# Pairing a minibinder with the strands of molybdopterin-guanine dinucleotide biosynthesis protein B

An exposed β-strand poses a double chemical problem: its backbone amides and carbonyls need hydrogen-bond partners in register, while the side chains beside them need neighbours of suitable size and polarity. This site on *Paenibacillus* molybdopterin-guanine dinucleotide biosynthesis protein B presented such strands, with hydrophobic surfaces bordered by charged residues, to a 65-residue minibinder. All structures and binding outcomes described here were computed, not measured.

Target sequence: MSLLNKGSVEQSKMRPFVCQIVGYKNSGKTTLVCSLVEKLKKQGFRVAVIKHDAHDFEMDHPGTDSFRHRAAGASAIALVSPRKTAVIREEEIQLDDLVKGFSNYDIILVEGFKQESYPKLIMIRRDEDRELICSLKSVKGVVTWLPAEETLAGVDEEAAGRMAIFGKDDIGHITNWLQQQI

Starting binder: GQLVVELPDSVYVLPYNDEGGPLSPDQERRFMAALRDAMEEYFETGDEAELIRNVRDILREFYGQ

In silico complex, binder last:
């Protein structure tokens, strides 16, 4: 009984760690994601990426004009190789469903989807970007172009004490932090 | 709507057929035509690596990198 349970538990540990990298346009999220993917893969981890190329936060809210237009448009386009190496379809899809598709990976980096509740690092390039720290769910840390003390100015002391703080070029430290979550 | 493009270790979720999207109607037609052309070429050659490269190049051209 216990030996079979040990095998099952070890297989259950194959669930990927999901980390969102979020920030406003031109905050450096794409560059960071690319650097993290490269470094994690060189270290032997299986890494998947989910990218959401959206205009604005409000396009993803139900009831907005953009959301209504997307819901009304209906055109199915499928481009599928025999091994499903490339699949293209018009679909309203949820992040959770995309994550399930990478269940055999060690880590999934999600670029965008700001309103989702997975653990996330916030890109802070400009003072205005700091508003995201308090307005988004499940913020675990920041990757900042600004001095650390300036980045967290005005954030609740207890919340700030639980956040990881990285500089924009701290790829090694960010990678180590991600590995500790796997 | 949203267009979902799945590649071996990545997924792109793109605005498509959307008045506020990054592509004009003409750009959307050219984008979809390019994707169809890549698939037709793949069906003739069977070269999946070339299909992946072509799709990524198309994404870069129309949605940026």
């Amino acid at each position: 009984m216990s030996l079979l349970n040990k095998g099952s538990v070890e297989q259950s540990k194959m669930r990927p760690f999901v980390c969102q990298i979020v920030g406003y346009k031109n905050s450096g999220k794409t560059t960071l994601v690319c650097s993290l993917v490269e470094k994690l893969k060189k270290q032997g981890f299986r890494v998947a990426v989910i990218k959401h190329d959206a205009h604005d936060f409000e396009m993803d809210h139900p009831g907005t004009d953009s959301f209504r237009h997307r819901a009304a448009g209906a055109s199915a386009i499928a481009l599928v190789s025999p091994r499903k190496t490339a699949v293209i379809r018009e679909e309203e899809i949820q992040l959770d469903d995309l994550v399930k598709g990478f269940s055999n990976y060690d880590i999934i980096l999600v670029e965008g989807f700001k309103q989702e509740s997975y653990p996330k690092l916030i890109m802070i390039r400009r003072d205005e970007d700091r508003e995201l720290i308090c307005s988004l769910k499940s913020v675990k840390g920041v990757v900042t172009w600004l001095p650390a003390e300036e980045t967290l100015a005005g954030v609740d002391e207890e919340a700030a004490g639980r956040m990881a703080i990285f500089g924009k070029d701290d790829i090694g430290h960010i990678t180590n932090w991600l590995q500790q979550q796997i | 709507g949203q267009l979902v493009v799945e590649l071996p270790d990545s997924v792109y979720v793109l605005p498509y057929n959307d008045e506020g999207g990054p592509l004009s109607p003409d750009q959307e037609r050219r984008f979809m035509a390019a994707l169809r052309d890549a698939m037709e070429e793949y069906f003739e050659t069977g070269d999946e690596a070339e299909l992946i490269r072509n799709v990524r190049d198309i994404l870069r051209e129309f949605y940026g990198q």

In the starting model, the binder's first strand paired with target Val87, Arg89 and Glu91, and its second with target Val49, Lys51 and Asp53. A binder helix lay across target Ile77, Leu79 and Ile88. Each mutant was made from, and compared with, the best design so far, called the parent.

## 1. Asp18→Arg

With Asp18→Arg, predicted binding was far stronger. The aspartate, in a binder loop, had only grazed target Ser66 and Arg70, whereas the arginine formed a salt bridge with target Glu90. Its length and positive charge probably supplied much of the gain, although contacts also shifted elsewhere, with binder Pro15 meeting target Ala54 and binder Met32 meeting target Ser75. This mutant became the parent.

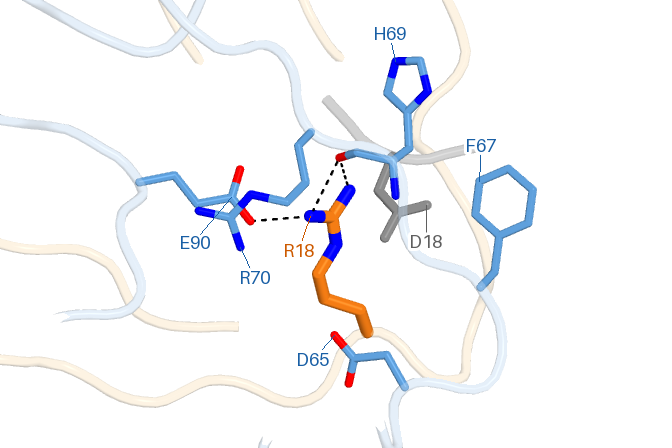
Asp18→Arg, with the old binder overlaid on the new pose, the old side chain gray, the new one orange, and target residues including Arg70 and Glu90 blue. The close-ups each come from a single predicted structure, whose polar contacts are dashed; some don't hold up in repeat predictions, and the text doesn't count them.

## 2. Val11→Ala

Val11→Ala underperformed badly in silico. This second-strand valine had hydrogen-bonded through its backbone to target Val49 and Lys51 while resting against target Leu98 and Phe102. Alanine paired with target Val47 and Val49 instead, and the pose shifted. The branched side chain apparently held the strand in register in a way that a methyl group could not.

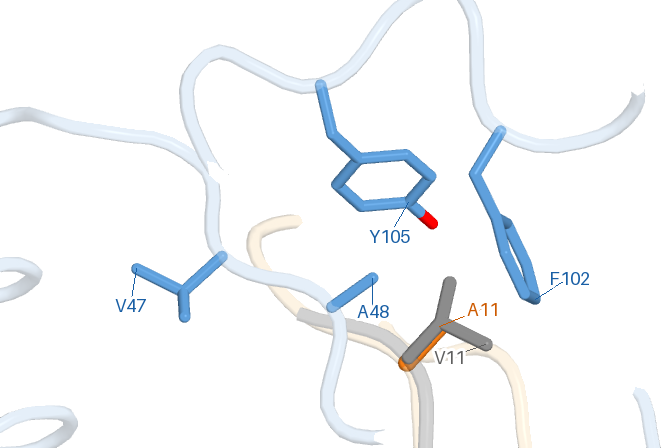
Val11→Ala, overlaid in the new pose, with target Val47, Ala48, Phe102 and Tyr105.

## 3. Ser10→Leu

The Ser10→Leu mutant was expected to be a weaker binder. Serine, at the start of the second strand, had touched target Val49, and leucine kept that contact while also reaching target Lys51. The contacts offered no clear reason for the decline.

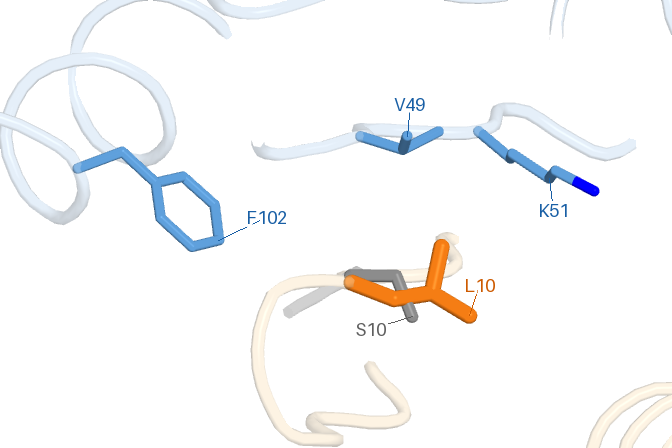
Ser10→Leu beside target Val49, Lys51 and Phe102.

## 4. Met39→Phe

Swapping Met39→Phe weakened predicted binding. From the binder helix, methionine had spread over target Ile77, Leu79, Ala86, Val87 and Ile88. Phenylalanine lost Ile77, and binder Leu7 came away from target Ala86. Both side chains are hydrophobic, so shape was the likelier issue: a flexible chain can follow an uneven surface more closely than a rigid ring.

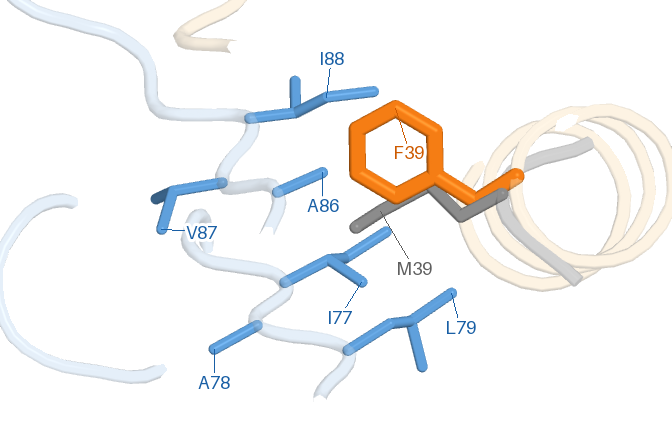
Met39→Phe among target Ile77, Leu79, Ala86, Val87 and Ile88.

## 5. Val4→Phe

Predicted binding was much weaker after Val4→Phe. In the first strand, valine had both paired with the backbone of target Arg89 and leaned against that residue. Phenylalanine preserved the pairing but lay against target Glu91 and Ile93. Binder Gln2 lost its hold on target Glu92, and binder Glu6 its packing with Arg89, suggesting that the extra bulk disturbed the strand on either side.

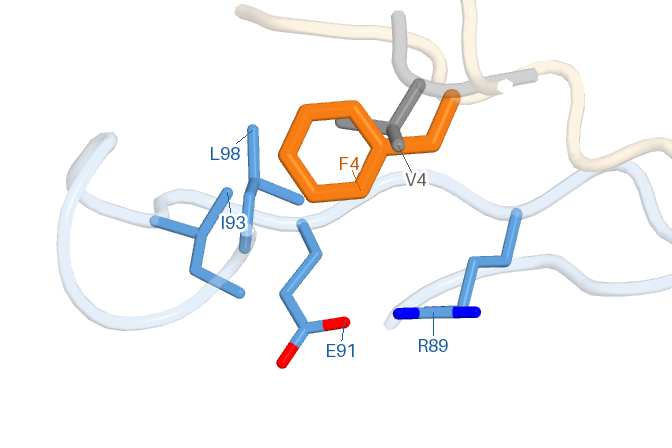
Val4→Phe with target Arg89, Glu91, Ile93 and Leu98.

## 6. Gln2→Arg

Gln2→Arg was expected to give a far weaker binder. Glutamine had secured the start of the first strand through hydrogen bonds with target Glu91, Glu92 and the backbone of Ile93. The mutant could not be placed reliably on the target, so there were no new contacts to interpret. Nearby glutamates were evidently not enough to make a positive charge useful.

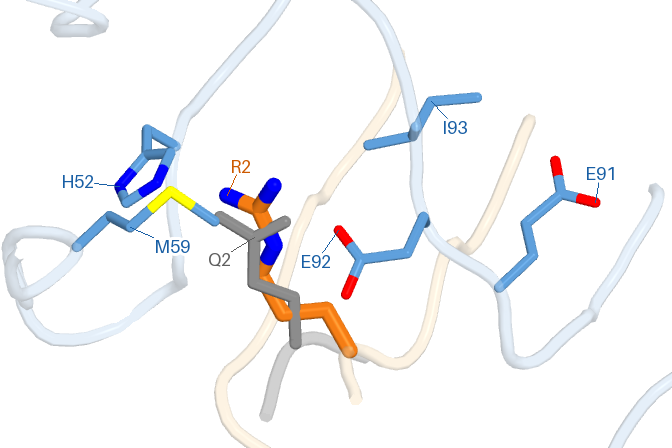
Gln2→Arg near target Glu91, Glu92 and Ile93.

## 7. Pro15→Met

The Pro15→Met mutant underperformed the parent in silico. Like proline, methionine sat against target His52 and Ala54 from the second strand, and it added a backbone hydrogen bond with target Asp53. Meanwhile, binder Gln2 lost its hydrogen bond to target Glu92. Proline's compact ring and restricted backbone may have been worth more than the new bond.

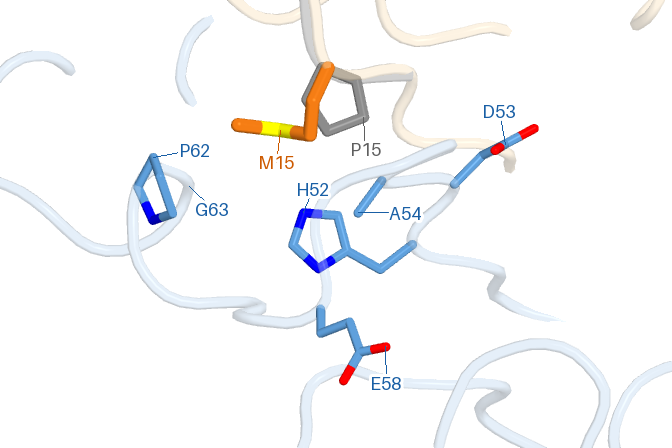
Pro15→Met alongside target His52, Asp53 and Ala54.

## 8. Val13→Phe

Val13→Phe made predicted binding far weaker. Valine, in the middle of the second strand, had paired with target Lys51 and Asp53 and nestled against target His52. No dependable pose emerged for the mutant. The ring was plausibly too large to fit while the backbones stayed close enough to pair.

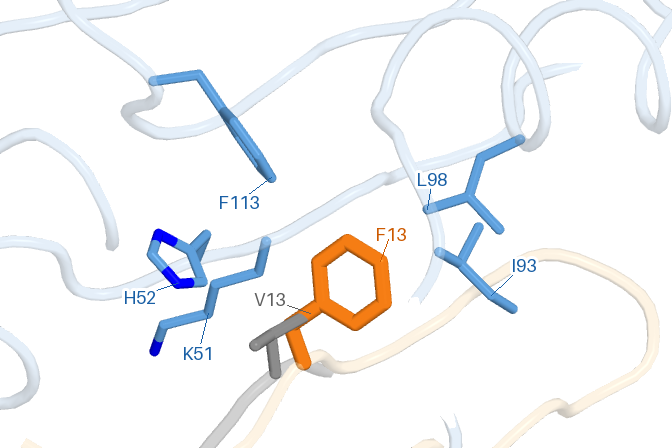
Val13→Phe with target Lys51, His52, Ile93, Leu98 and Phe113.

## 9. Arg36→Leu

After Arg36→Leu, predicted binding was essentially unchanged. This helix arginine had only brushed target Ile77, while leucine settled against target Leu79. Binder Met39 also gained contact with target Ala78, and binder Gln65 with target Phe57. The added packing brought no evident benefit, and the swap was not kept.

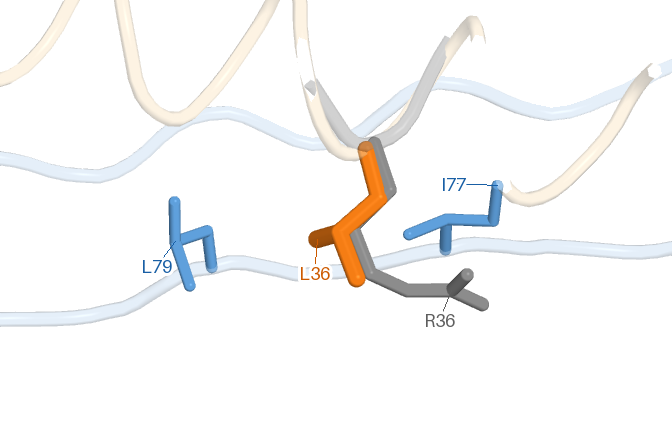
Arg36→Leu facing target Ile77 and Leu79.

## 10. Phe43→Met

Phe43→Met outperformed the parent in silico. Further along the helix, phenylalanine had covered target Leu79, Val80, Ser81, Lys84 and Thr85. Methionine had a smaller footprint, on Leu79 and Lys84, and retained the backbone hydrogen bond to Lys84. The contacts alone did not explain the gain, though a pliable thioether may have suited this partly polar patch better than a ring. The swap was carried forward with Arg18.

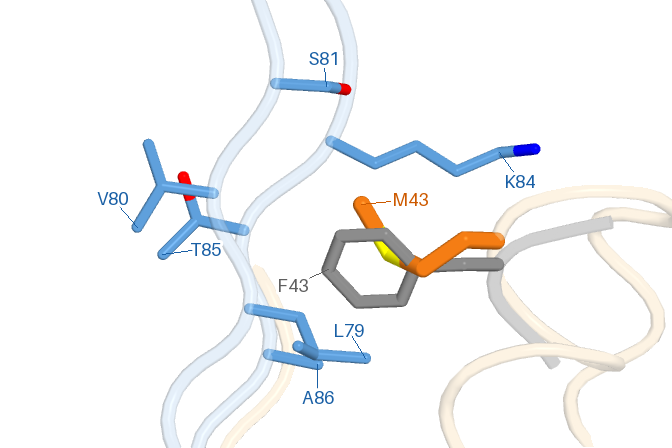
Phe43→Met beside target Leu79, Val80, Ser81, Lys84 and Thr85.

## 11. Pro8→Thr

The Pro8→Thr mutant was expected to be a stronger binder. In the loop between the binder's strands, proline's backbone had hydrogen-bonded to target Tyr105. Threonine kept that bond and engaged the backbone of target Thr85 through both its main chain and its side chain. Proline has neither an amide hydrogen nor a hydroxyl, so these groups probably explained the gain, which came despite a lost salt bridge between binder Arg56 and target Asp53. This mutant became the parent.

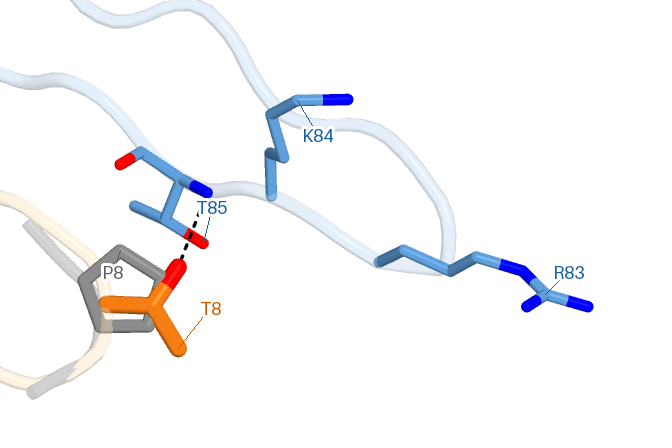
Pro8→Thr next to target Arg83, Lys84 and Thr85.

## 12. Gln27→Glu

Gln27→Glu performed about as well as the parent in silico. Neither side chain made a persistent contact with the target from this helix position, so the new charge presumably had little to act on. The parent retained glutamine.

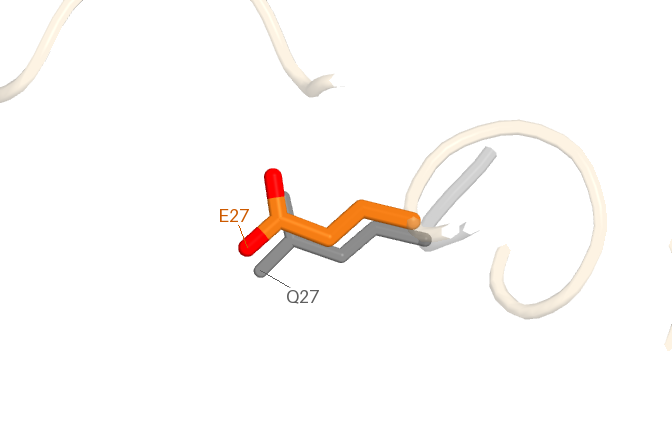
Gln27→Glu, with no target residue near enough to be drawn.

## 13. Gln2→Trp

With Gln2→Trp, predicted binding was weaker. Tryptophan maintained the backbone pairing with target Glu91 and the contact with Glu92, and extended to target His52 and Met59. The salt bridge between binder Arg56 and target Asp53 also returned. However, glutamine's hydrogen bond to the backbone of target Ile93 was gone. Together with the arginine result, this suggested that glutamine's particular reach and amide geometry mattered more than added surface.

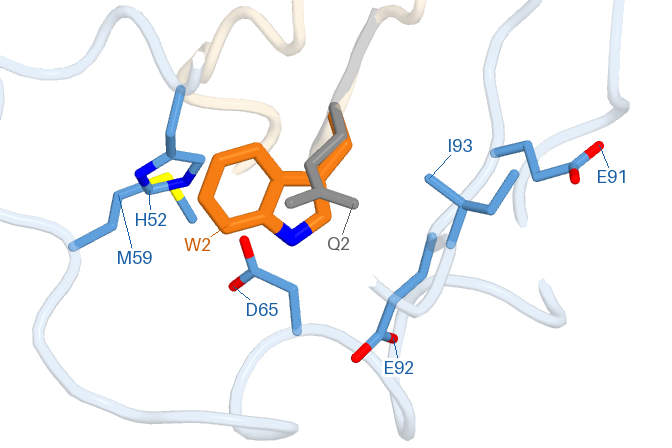
Gln2→Trp among target His52, Met59, Glu91, Glu92 and Ile93.

## 14. Pro15→Leu

Pro15→Leu underperformed by a wide margin in silico. Proline had rested against target His52 and Ala54, but the leucine mutant gave no trustworthy arrangement to compare. Since methionine had also fared worse here, hydrophobicity seemed a poor substitute for proline's shape and stiffness.

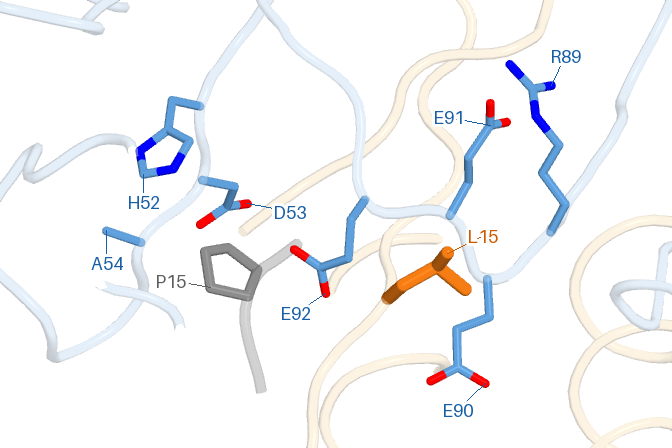
Pro15→Leu, overlaid on the parent's pose, with target His52, Asp53, Ala54 and Glu90.

## 15. Val4→Met

The Val4→Met mutant was expected to be a much weaker binder. Its position on the target was uncertain, leaving the fate of valine's pairing and packing with target Arg89 unknown. Both a flexible chain and an aromatic ring had now done poorly here, pointing to a preference for a small, β-branched residue, a type that also favors strand conformations.

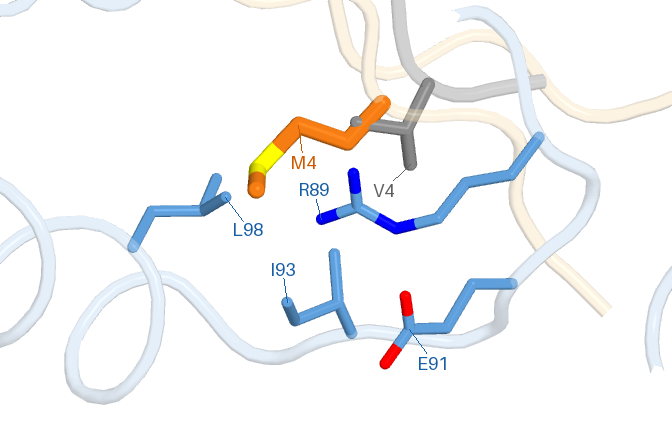
Val4→Met, overlaid on the parent's pose, with target Arg89, Glu91, Ile93 and Leu98.

## 16. Val11→Asp

Predicted binding fell sharply with Val11→Asp, and no reliable complex was obtained. In the parent's geometry, a carboxylate would have faced target Leu98 and Phe102, giving up water with little in return. As with alanine, the likely problem was the removal of valine's hydrophobic anchor.

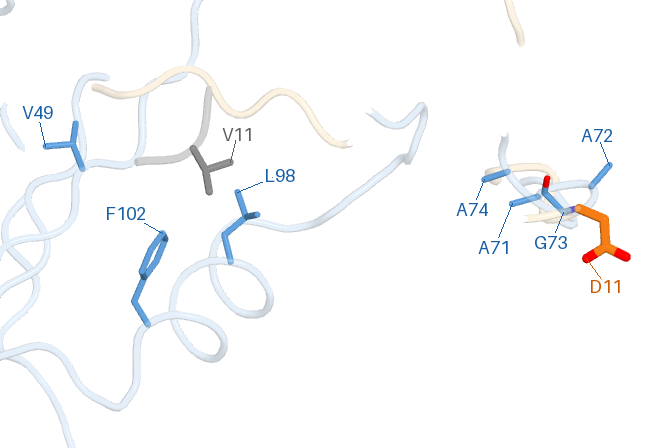
Val11→Asp, overlaid on the parent's pose, with target Val49, Leu98 and Phe102.

## The resulting design

The best design was mutant 11, carrying Pro8→Thr/Asp18→Arg/Phe43→Met. It far outperformed the starting binder in silico, and its interface was modelled with confidence.

Final binder: GQLVVELTDSVYVLPYNREGGPLSPDQERRFMAALRDAMEEYMETGDEAELIRNVRDILREFYGQ

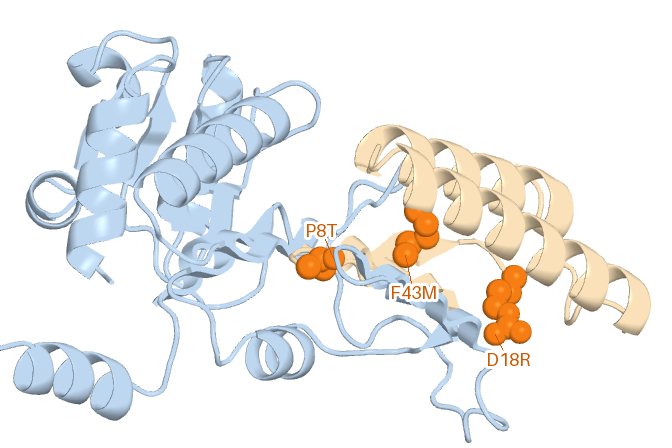
The whole final complex, with the target pale blue, the binder pale orange, and the side chains from Pro8→Thr/Asp18→Arg/Phe43→Met as orange spheres.

## What this target wants from a binder

The predictions favored backbone pairing supported by compact side chains. That meant valine at binder position 4 against target Arg89, at 11 against target Leu98 and Phe102, and at 13 against target His52. Near the strand ends, they favored glutamine at position 2, bonding to the backbone of target Ile93, and proline at 15, beside target His52 and Ala54.

Around those strands, the predictions favored polar loop residues with specific partners: threonine at binder position 8 for the backbone of target Thr85, and arginine at 18 for target Glu90. On the helix, flexible methionine was preferred to phenylalanine at both 39 and 43, over the target surface around Leu79, while the swaps tried at 27 and 36 made little difference.

The changes to avoid were enlarging binder Val4 or Val13, shrinking Val11 or making it acidic, and replacing Gln2, Ser10 or Pro15 with bulkier residues. Touching more of this target did not reliably strengthen predicted binding, which appeared to depend more on side-chain fit and well-placed polar partners.